# Nanobody variants against an Enterococcus DUF2187 protein

A phenylalanine near the C-terminus stood out in this site on the Enterococcus DUF2187 domain-containing protein. In the starting model, side chains from the nanobody's CDR1, CDR3 and framework gathered around its ring. All binding effects described here were estimated from computed structures, and neither the structures nor the effects were checked by experiment.

Target sequence: MNYETIQLGQAYECQPVGLKKRITGEVIKKLDRCVVVNVERYDYIDHDEIQERCGKVVVRYEEIYGKALVSCFFS

Starting nanobody: EVQLVESGGGLVQPGGSLTLSCAASGFTYDPGKMAWYRQAPGKKRELVAGITVRGGTRYADSVKGRFTISRDNAKNSVYLQMNSLRAEDTAVYYCAAEPLHYSDDKDRVYWGQGTLVTVSS

The predicted pose of the binder on its target:
Amino acid sequence: MNYETIQLGQAYECQPVGLKKRITGEVIKKLDRCVVVNVERYDYIDHDEIQERCGKVVVRYEEIYGKALVSCFFS
Amino acid sequence: EVQLVESGGGLVQPGGSLTLSCAASGFTYDPGKMAWYRQAPGKKRELVAGITVRGGTRYADSVKGRFTISRDNAKNSVYLQMNSLRAEDTAVYYCAAEPLHYSDDKDRVYWGQGTLVTVSS
């Protein structure tokens, strides 16, 4: 995806820099080439790394694949 | 098997207080977002309060300032402190949770059986 299509506060499926698996998370900041994401759901293989980063990860725009599947569970 | 077990419901007078508890078990690793929903007779189930694994909270407008959601990640439990209760708060209250991880748990919201709260003179 790109800068103009990404919405702050929206959850996306993405592949963060330095993680092994895709995550679901909310975009909290947009930068020139990447976004900062608050991680909501992830594969346990990345647990220790995500805890080290305090649940915040960096994602390049080309590694954002789409809006997270809509859940009626508050987002 | 994932189970959510609510407790703390009962009969209370208007202006009273109750604390609801929900214990989650059976997740392969951890619950993620957790929430309280309620359903009054003849009404649709509605969100009351939600909490993220890192402590972010959300409340329905009708309960803001009166209800407080909290969680204890060591016990995989979520709580709802209900103060200044009103007759319109009468409902069955349901605990809900989704998995934090994609691993072995199905990617869906899990629900408890509910606990009845009755606010009546």

That ring was target Phe73, part of a tail running through Ser75. The binder's CDR3 also lay along target Arg41 to Tyr44. Numbering is sequential along each chain, and residues belong to the binder unless identified as the target's.

## Variant 1

Replacing Leu100 with Tyr and His101 with Phe made predicted binding far weaker. Leu100 had shared a backbone hydrogen bond with target Tyr42, while His101 bonded to that residue's backbone and touched target Tyr44. The variant could not be placed reliably. Phe cannot reproduce histidine's side-chain bond, but either replacement could have been responsible.

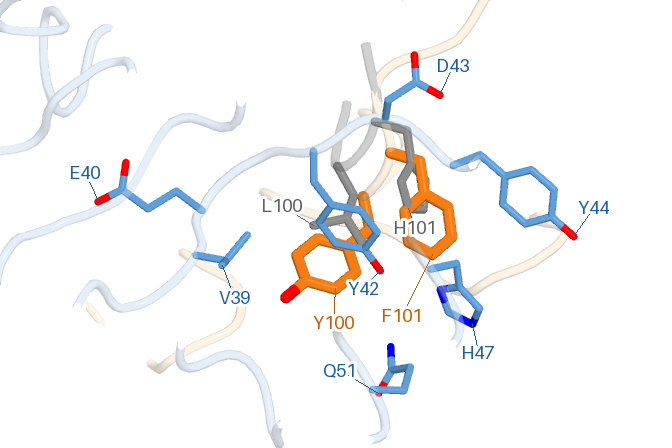
Leu100 to Tyr and His101 to Phe near target Tyr42 and Tyr44, with old side chains gray, new ones orange and target residues blue. Throughout, dashed lines are the polar contacts of just the one model drawn; a bond that most other predictions lack is treated as absent in the text.

## Variant 2

Arg54 to Phe was predicted to bind more tightly and became the baseline. In CDR2, the arginine had rested against target Gly55 alone, whereas the ring also reached target Tyr42, Ile50 and Cys54. This largely nonpolar patch probably suited an aromatic ring better than a charged group.

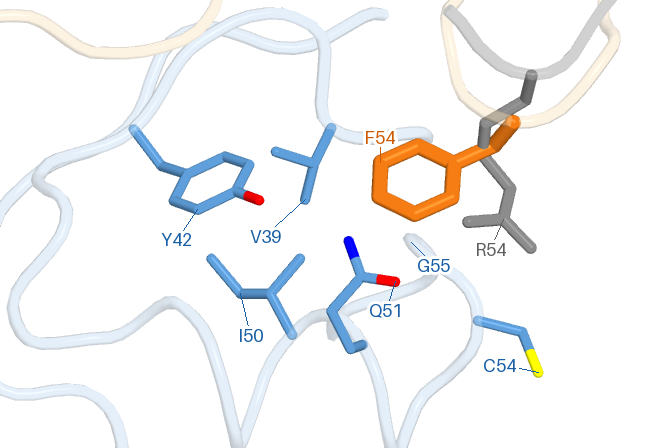
Arg54 to Phe beside target Tyr42, Ile50, Cys54 and Gly55.

## Variant 3

Asp107 to Trp left predicted binding essentially unchanged and was not kept. This CDR3 position gave up a salt bridge to target Arg41 but stayed against it and added target Val70. The extra packing may have offset the lost charge pair.

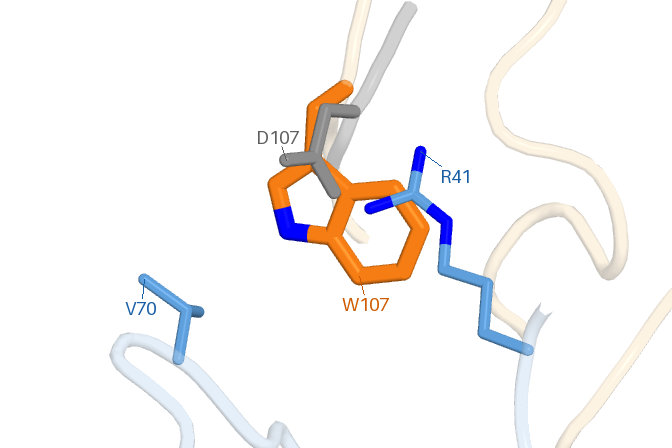
Asp107 to Trp beside target Arg41 and Val70.

## Variant 4

With Ala35 to Leu and Asp105 to Leu, the nanobody was predicted to bind more weakly. In CDR1, Ala35 had met target Phe73; Leu35 met target Cys72 instead, and framework Tyr37 lost its hydrogen bond to that cysteine's backbone. In CDR3, Leu105 gained a backbone bond to target Arg41. Crowding at position 35 is plausible, though neither replacement was tested alone.

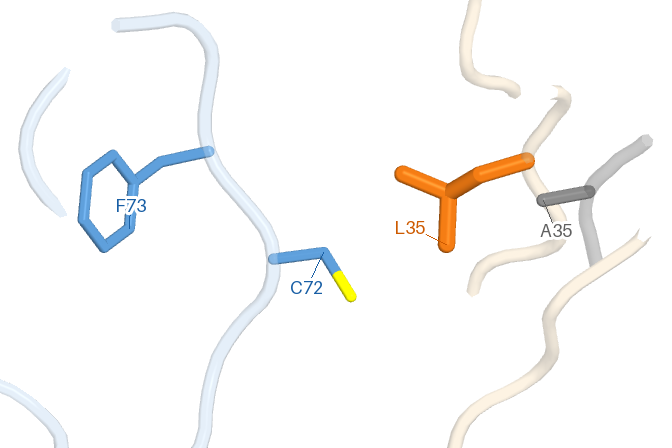
Ala35 to Leu beside target Cys72 and Phe73.

## Variant 5

Ile51 to Tyr plus Asp107 to Trp weakened predicted binding. The nanobody shifted, with position 51 in CDR2 grazing target Phe74 instead of Phe73, and Trp107 lying against target Arg41 and Leu69. Since Trp107 alone had been neutral, Tyr51 was the likelier cause.

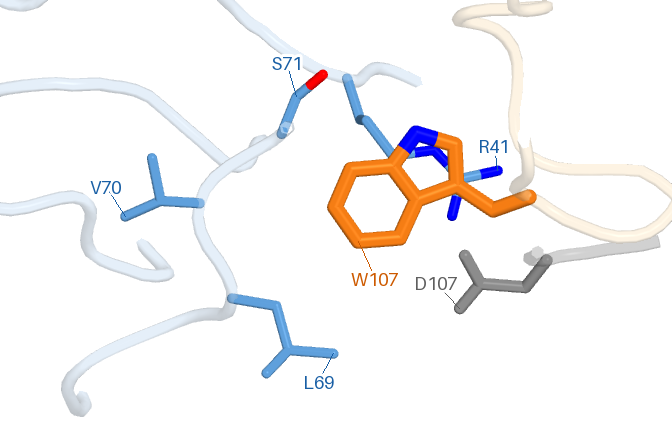
Asp107 to Trp near target Arg41, Leu69 and Val70.

## Variant 6

Ile51 to Pro with Tyr102 to His was predicted to bind far more weakly, and no dependable complex emerged. Ile51 had hardly met the target, but Tyr102 in CDR3 had contacted target Ile23 and Arg41 to Asp43, hydrogen bonding to target Thr24 and Tyr42. Histidine may have been too short for that role, or proline may have distorted CDR2.

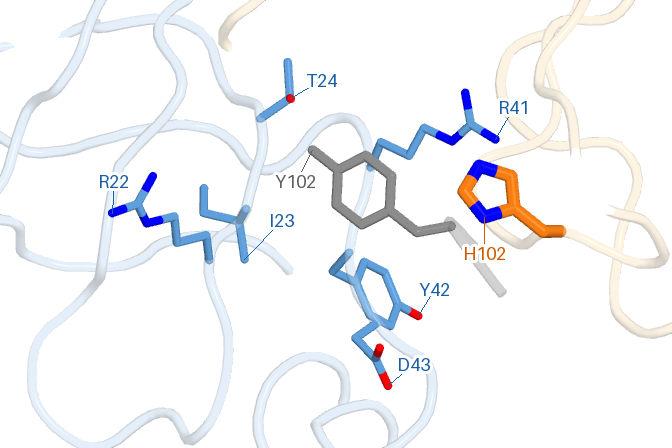
Tyr102 to His, overlaid on the baseline pose, near target Ile23, Thr24, Arg41 and Tyr42.

## Variant 7

Pro99 to Asp lowered predicted affinity. Proline had leaned against target Arg41, to which Asp99 made a backbone hydrogen bond. Nearby, Glu98 and His101 lost their bonds to the backbones of target Cys72 and Tyr42, respectively. A second acid beside Glu98 may have unsettled CDR3.

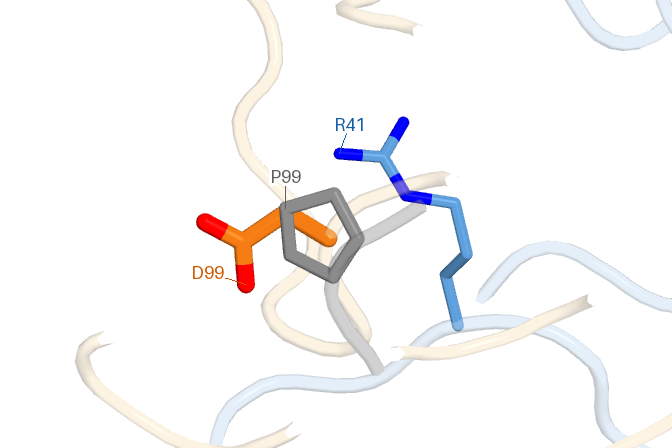
Pro99 to Asp beside target Arg41.

## Variant 8

Phe54 to Leu and Ser103 to Tyr together gave much weaker predicted binding, with no trustworthy placement. Leucine may have covered the patch around target Ile50 less well than the ring had. Ser103 in CDR3 had made no lasting contact, but added bulk there could also have interfered.

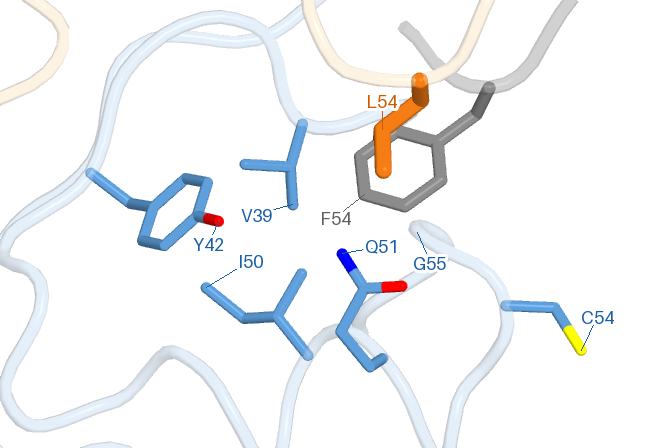
Phe54 to Leu near target Tyr42, Ile50, Cys54 and Gly55.

## Variant 9

Lys33 to Pro with Val53 to Tyr was predicted to bind more tightly, and both joined Phe54 in the baseline. Lys33 in CDR1 had formed a salt bridge with target Glu40 and a hydrogen bond with target Ser71. Proline surrendered both and nestled against target Glu40, Arg41, Cys72 and Phe73, while Arg58 gained contacts with target Gly9 and Glu26. Position 53 in CDR2 had no persistent contact before or after. A snugger fit around proline is a reasonable inference, but an indirect contribution from Tyr53 remains possible.

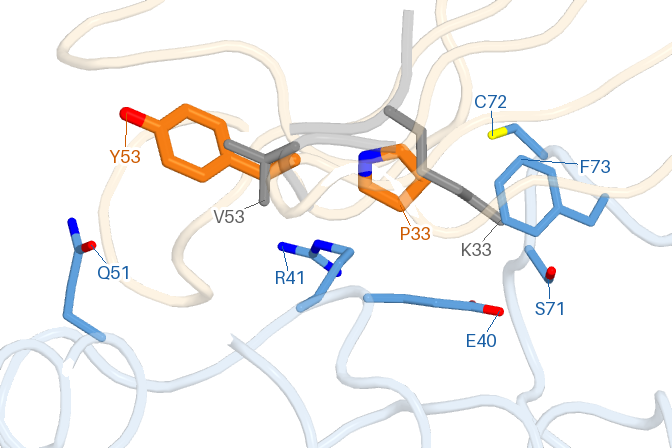
Lys33 to Pro and Val53 to Tyr, with target Glu40, Arg41, Cys72 and Phe73.

## Variant 10

Met34 to Thr plus Leu100 to Glu sharply reduced predicted affinity and left the binding geometry uncertain. Met34 in CDR1 had only brushed the target's tail, whereas Leu100 had lain against target Tyr42. Glutamate may have been unwelcome beside that ring and target Glu40, or Thr34 may have disturbed the nanobody's core.

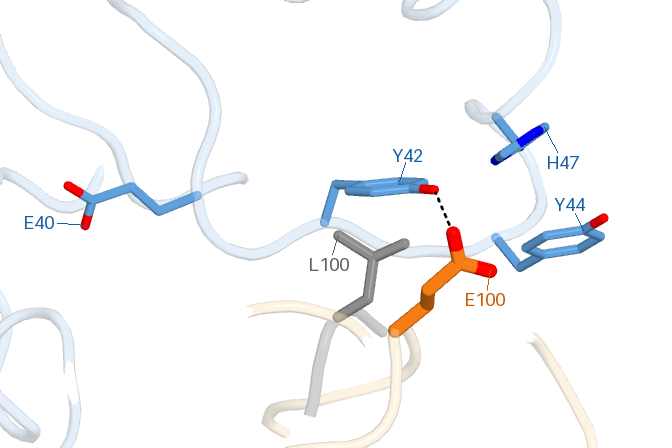
Leu100 to Glu near target Glu40, Tyr42 and Tyr44.

## Variant 11

Arg58 to Val with Val109 to Leu was predicted to bind about as well as the baseline, which was retained. In CDR2, Val58 kept contact with target Phe73 but lost arginine's salt bridges to target Glu26 and Glu40. In CDR3, Leu109 kept target Cys72 and lost target Ser71. Either those bridges contributed little, or new contacts, including a bond from Asp30 to target Tyr44, compensated.

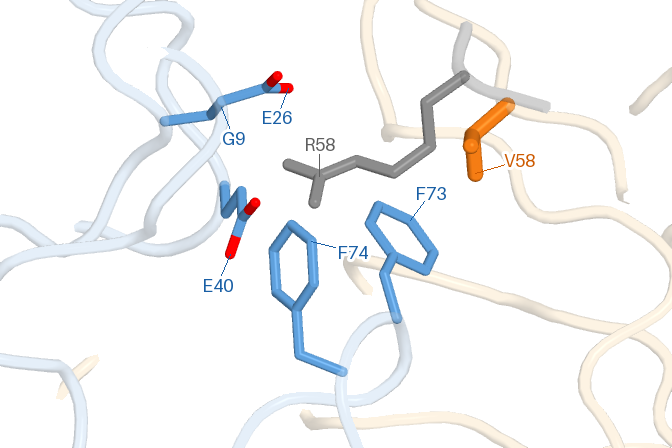
Arg58 to Val near target Glu26, Glu40 and Phe73.

## Variant 12

Pro99 to Asp and Arg108 to Leu made modeled binding far weaker. Position 99 lost its backbone bond to target Arg41, and position 108, also in CDR3, lost a glancing contact with target Val70. The nanobody moved, drawing Pro33 away from target Glu40, Arg41 and Cys72. Asp99 beside Glu98 had been unfavorable before, though Leu108's share was unresolved.

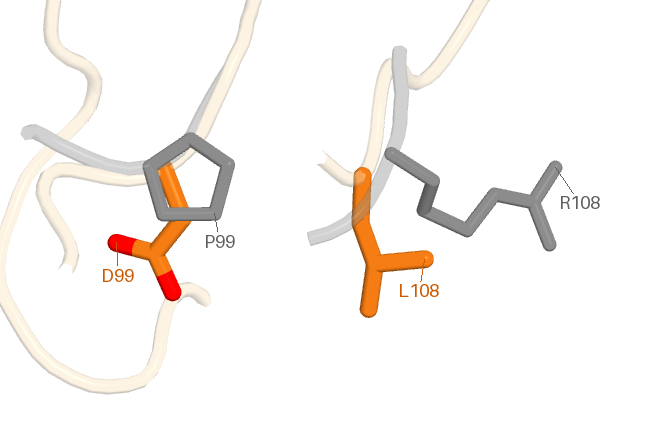
Pro99 to Asp and Arg108 to Leu, with the old binder overlaid on the new pose.

## Variant 13

Ile51 to Trp combined with Asp107 to Met was predicted to bind much more weakly. Methionine removed the charge that had paired with target Arg41, and tryptophan added bulk where Ile51 had only skimmed target Phe73. Without a credible complex, contacts could not separate the effects.

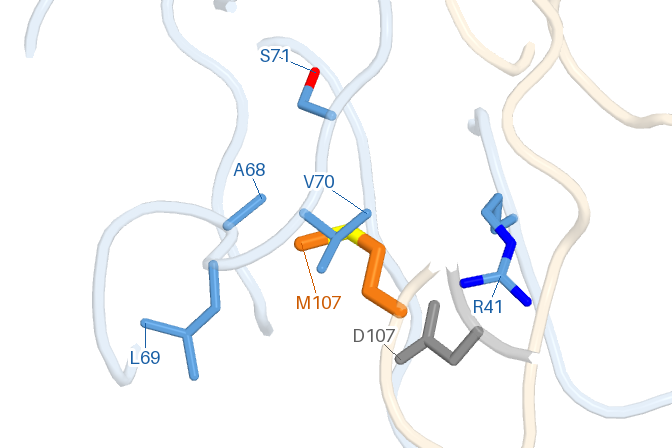
Asp107 to Met, overlaid on the baseline pose, near target Arg41 and Val70.

## Variant 14

Ile51 to Trp alone also caused a large drop in predicted affinity, again without a reliable placement. It was therefore sufficient to account for the preceding result. Isoleucine's marginal target contact offered no explanation; it may instead have supported CDR2 from within the fold.

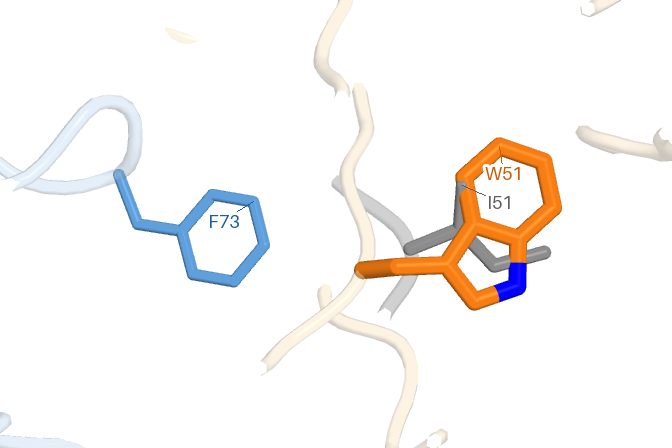
Ile51 to Trp, overlaid on the baseline pose, near target Phe73.

## Variant 15

With Ala97 to Val and His101 to Asp, predicted binding was far weaker. Ala97 had grazed target Cys72, and His101 had engaged target Arg41, Tyr42 and Tyr44. Neither new CDR3 residue held a steady contact. Losing histidine's ring probably mattered, although Val97 could also have displaced the loop.

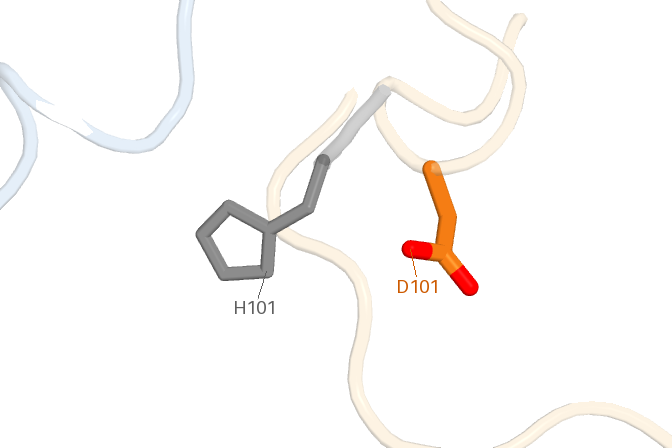
His101 to Asp, with the old binder overlaid on the new pose.

## Variant 16

Glu98 to Met with Pro99 to Asp was predicted to bind more tightly, and both were kept. Glu98 had bonded to the backbone of target Cys72 but sat near the like charge of target Glu40. Methionine removed that charge, stayed against target Arg41, Ser71 and Cys72, and added target Val70. Asp99 preserved the backbone bond to target Arg41. Since both earlier Asp99 variants retained Glu98 and fared worse, Met98 plausibly relieved repulsion or made Asp99 tolerable, but it was never tested alone.

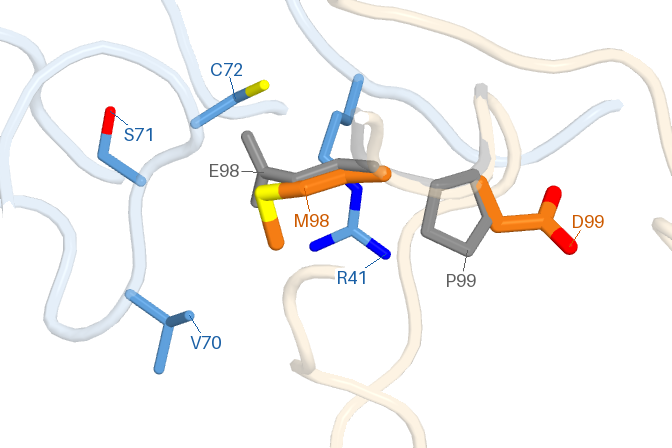
Glu98 to Met and Pro99 to Asp beside target Arg41, Val70, Ser71 and Cys72.

## The resulting design

Variant 16 was the best overall and was predicted to bind far more tightly than the start. It carried Lys33 to Pro, Val53 to Tyr, Arg54 to Phe, Glu98 to Met and Pro99 to Asp.

Final nanobody: EVQLVESGGGLVQPGGSLTLSCAASGFTYDPGPMAWYRQAPGKKRELVAGITYFGGTRYADSVKGRFTISRDNAKNSVYLQMNSLRAEDTAVYYCAAMDLHYSDDKDRVYWGQGTLVTVSS

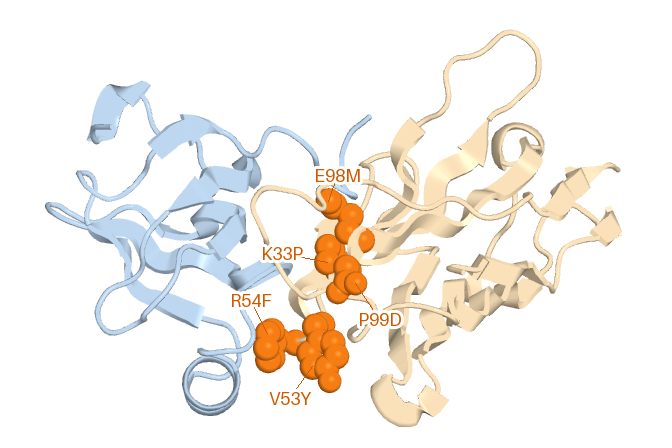
The final complex, with the target pale blue, the binder pale orange and side chains that differ from the start as orange spheres.

## What this target wants

The predictions favored an aromatic ring at binder position 54, against target Tyr42, Ile50 and Cys54; this was the only gain isolated to one replacement. Between target Glu40 and the tail, they favored designs with nonpolar Pro33 and Met98, accompanied by Tyr53 and Asp99. Small Ala35 and hydrogen-bonding Tyr37 also met the tail.

Along target Arg41 to Tyr44, the interface rested on hydrophobic Leu100 and the polar rings of His101 and Tyr102. Every variant altering one of them fared far worse, though always alongside a second replacement. The salt bridges from Arg58 and Asp107 appeared more negotiable.

The predictions argued against aromatic residues or proline at position 51 and adjacent acids at 98 and 99, and more tentatively against extra bulk at 35 or negative charge at 100 and 101.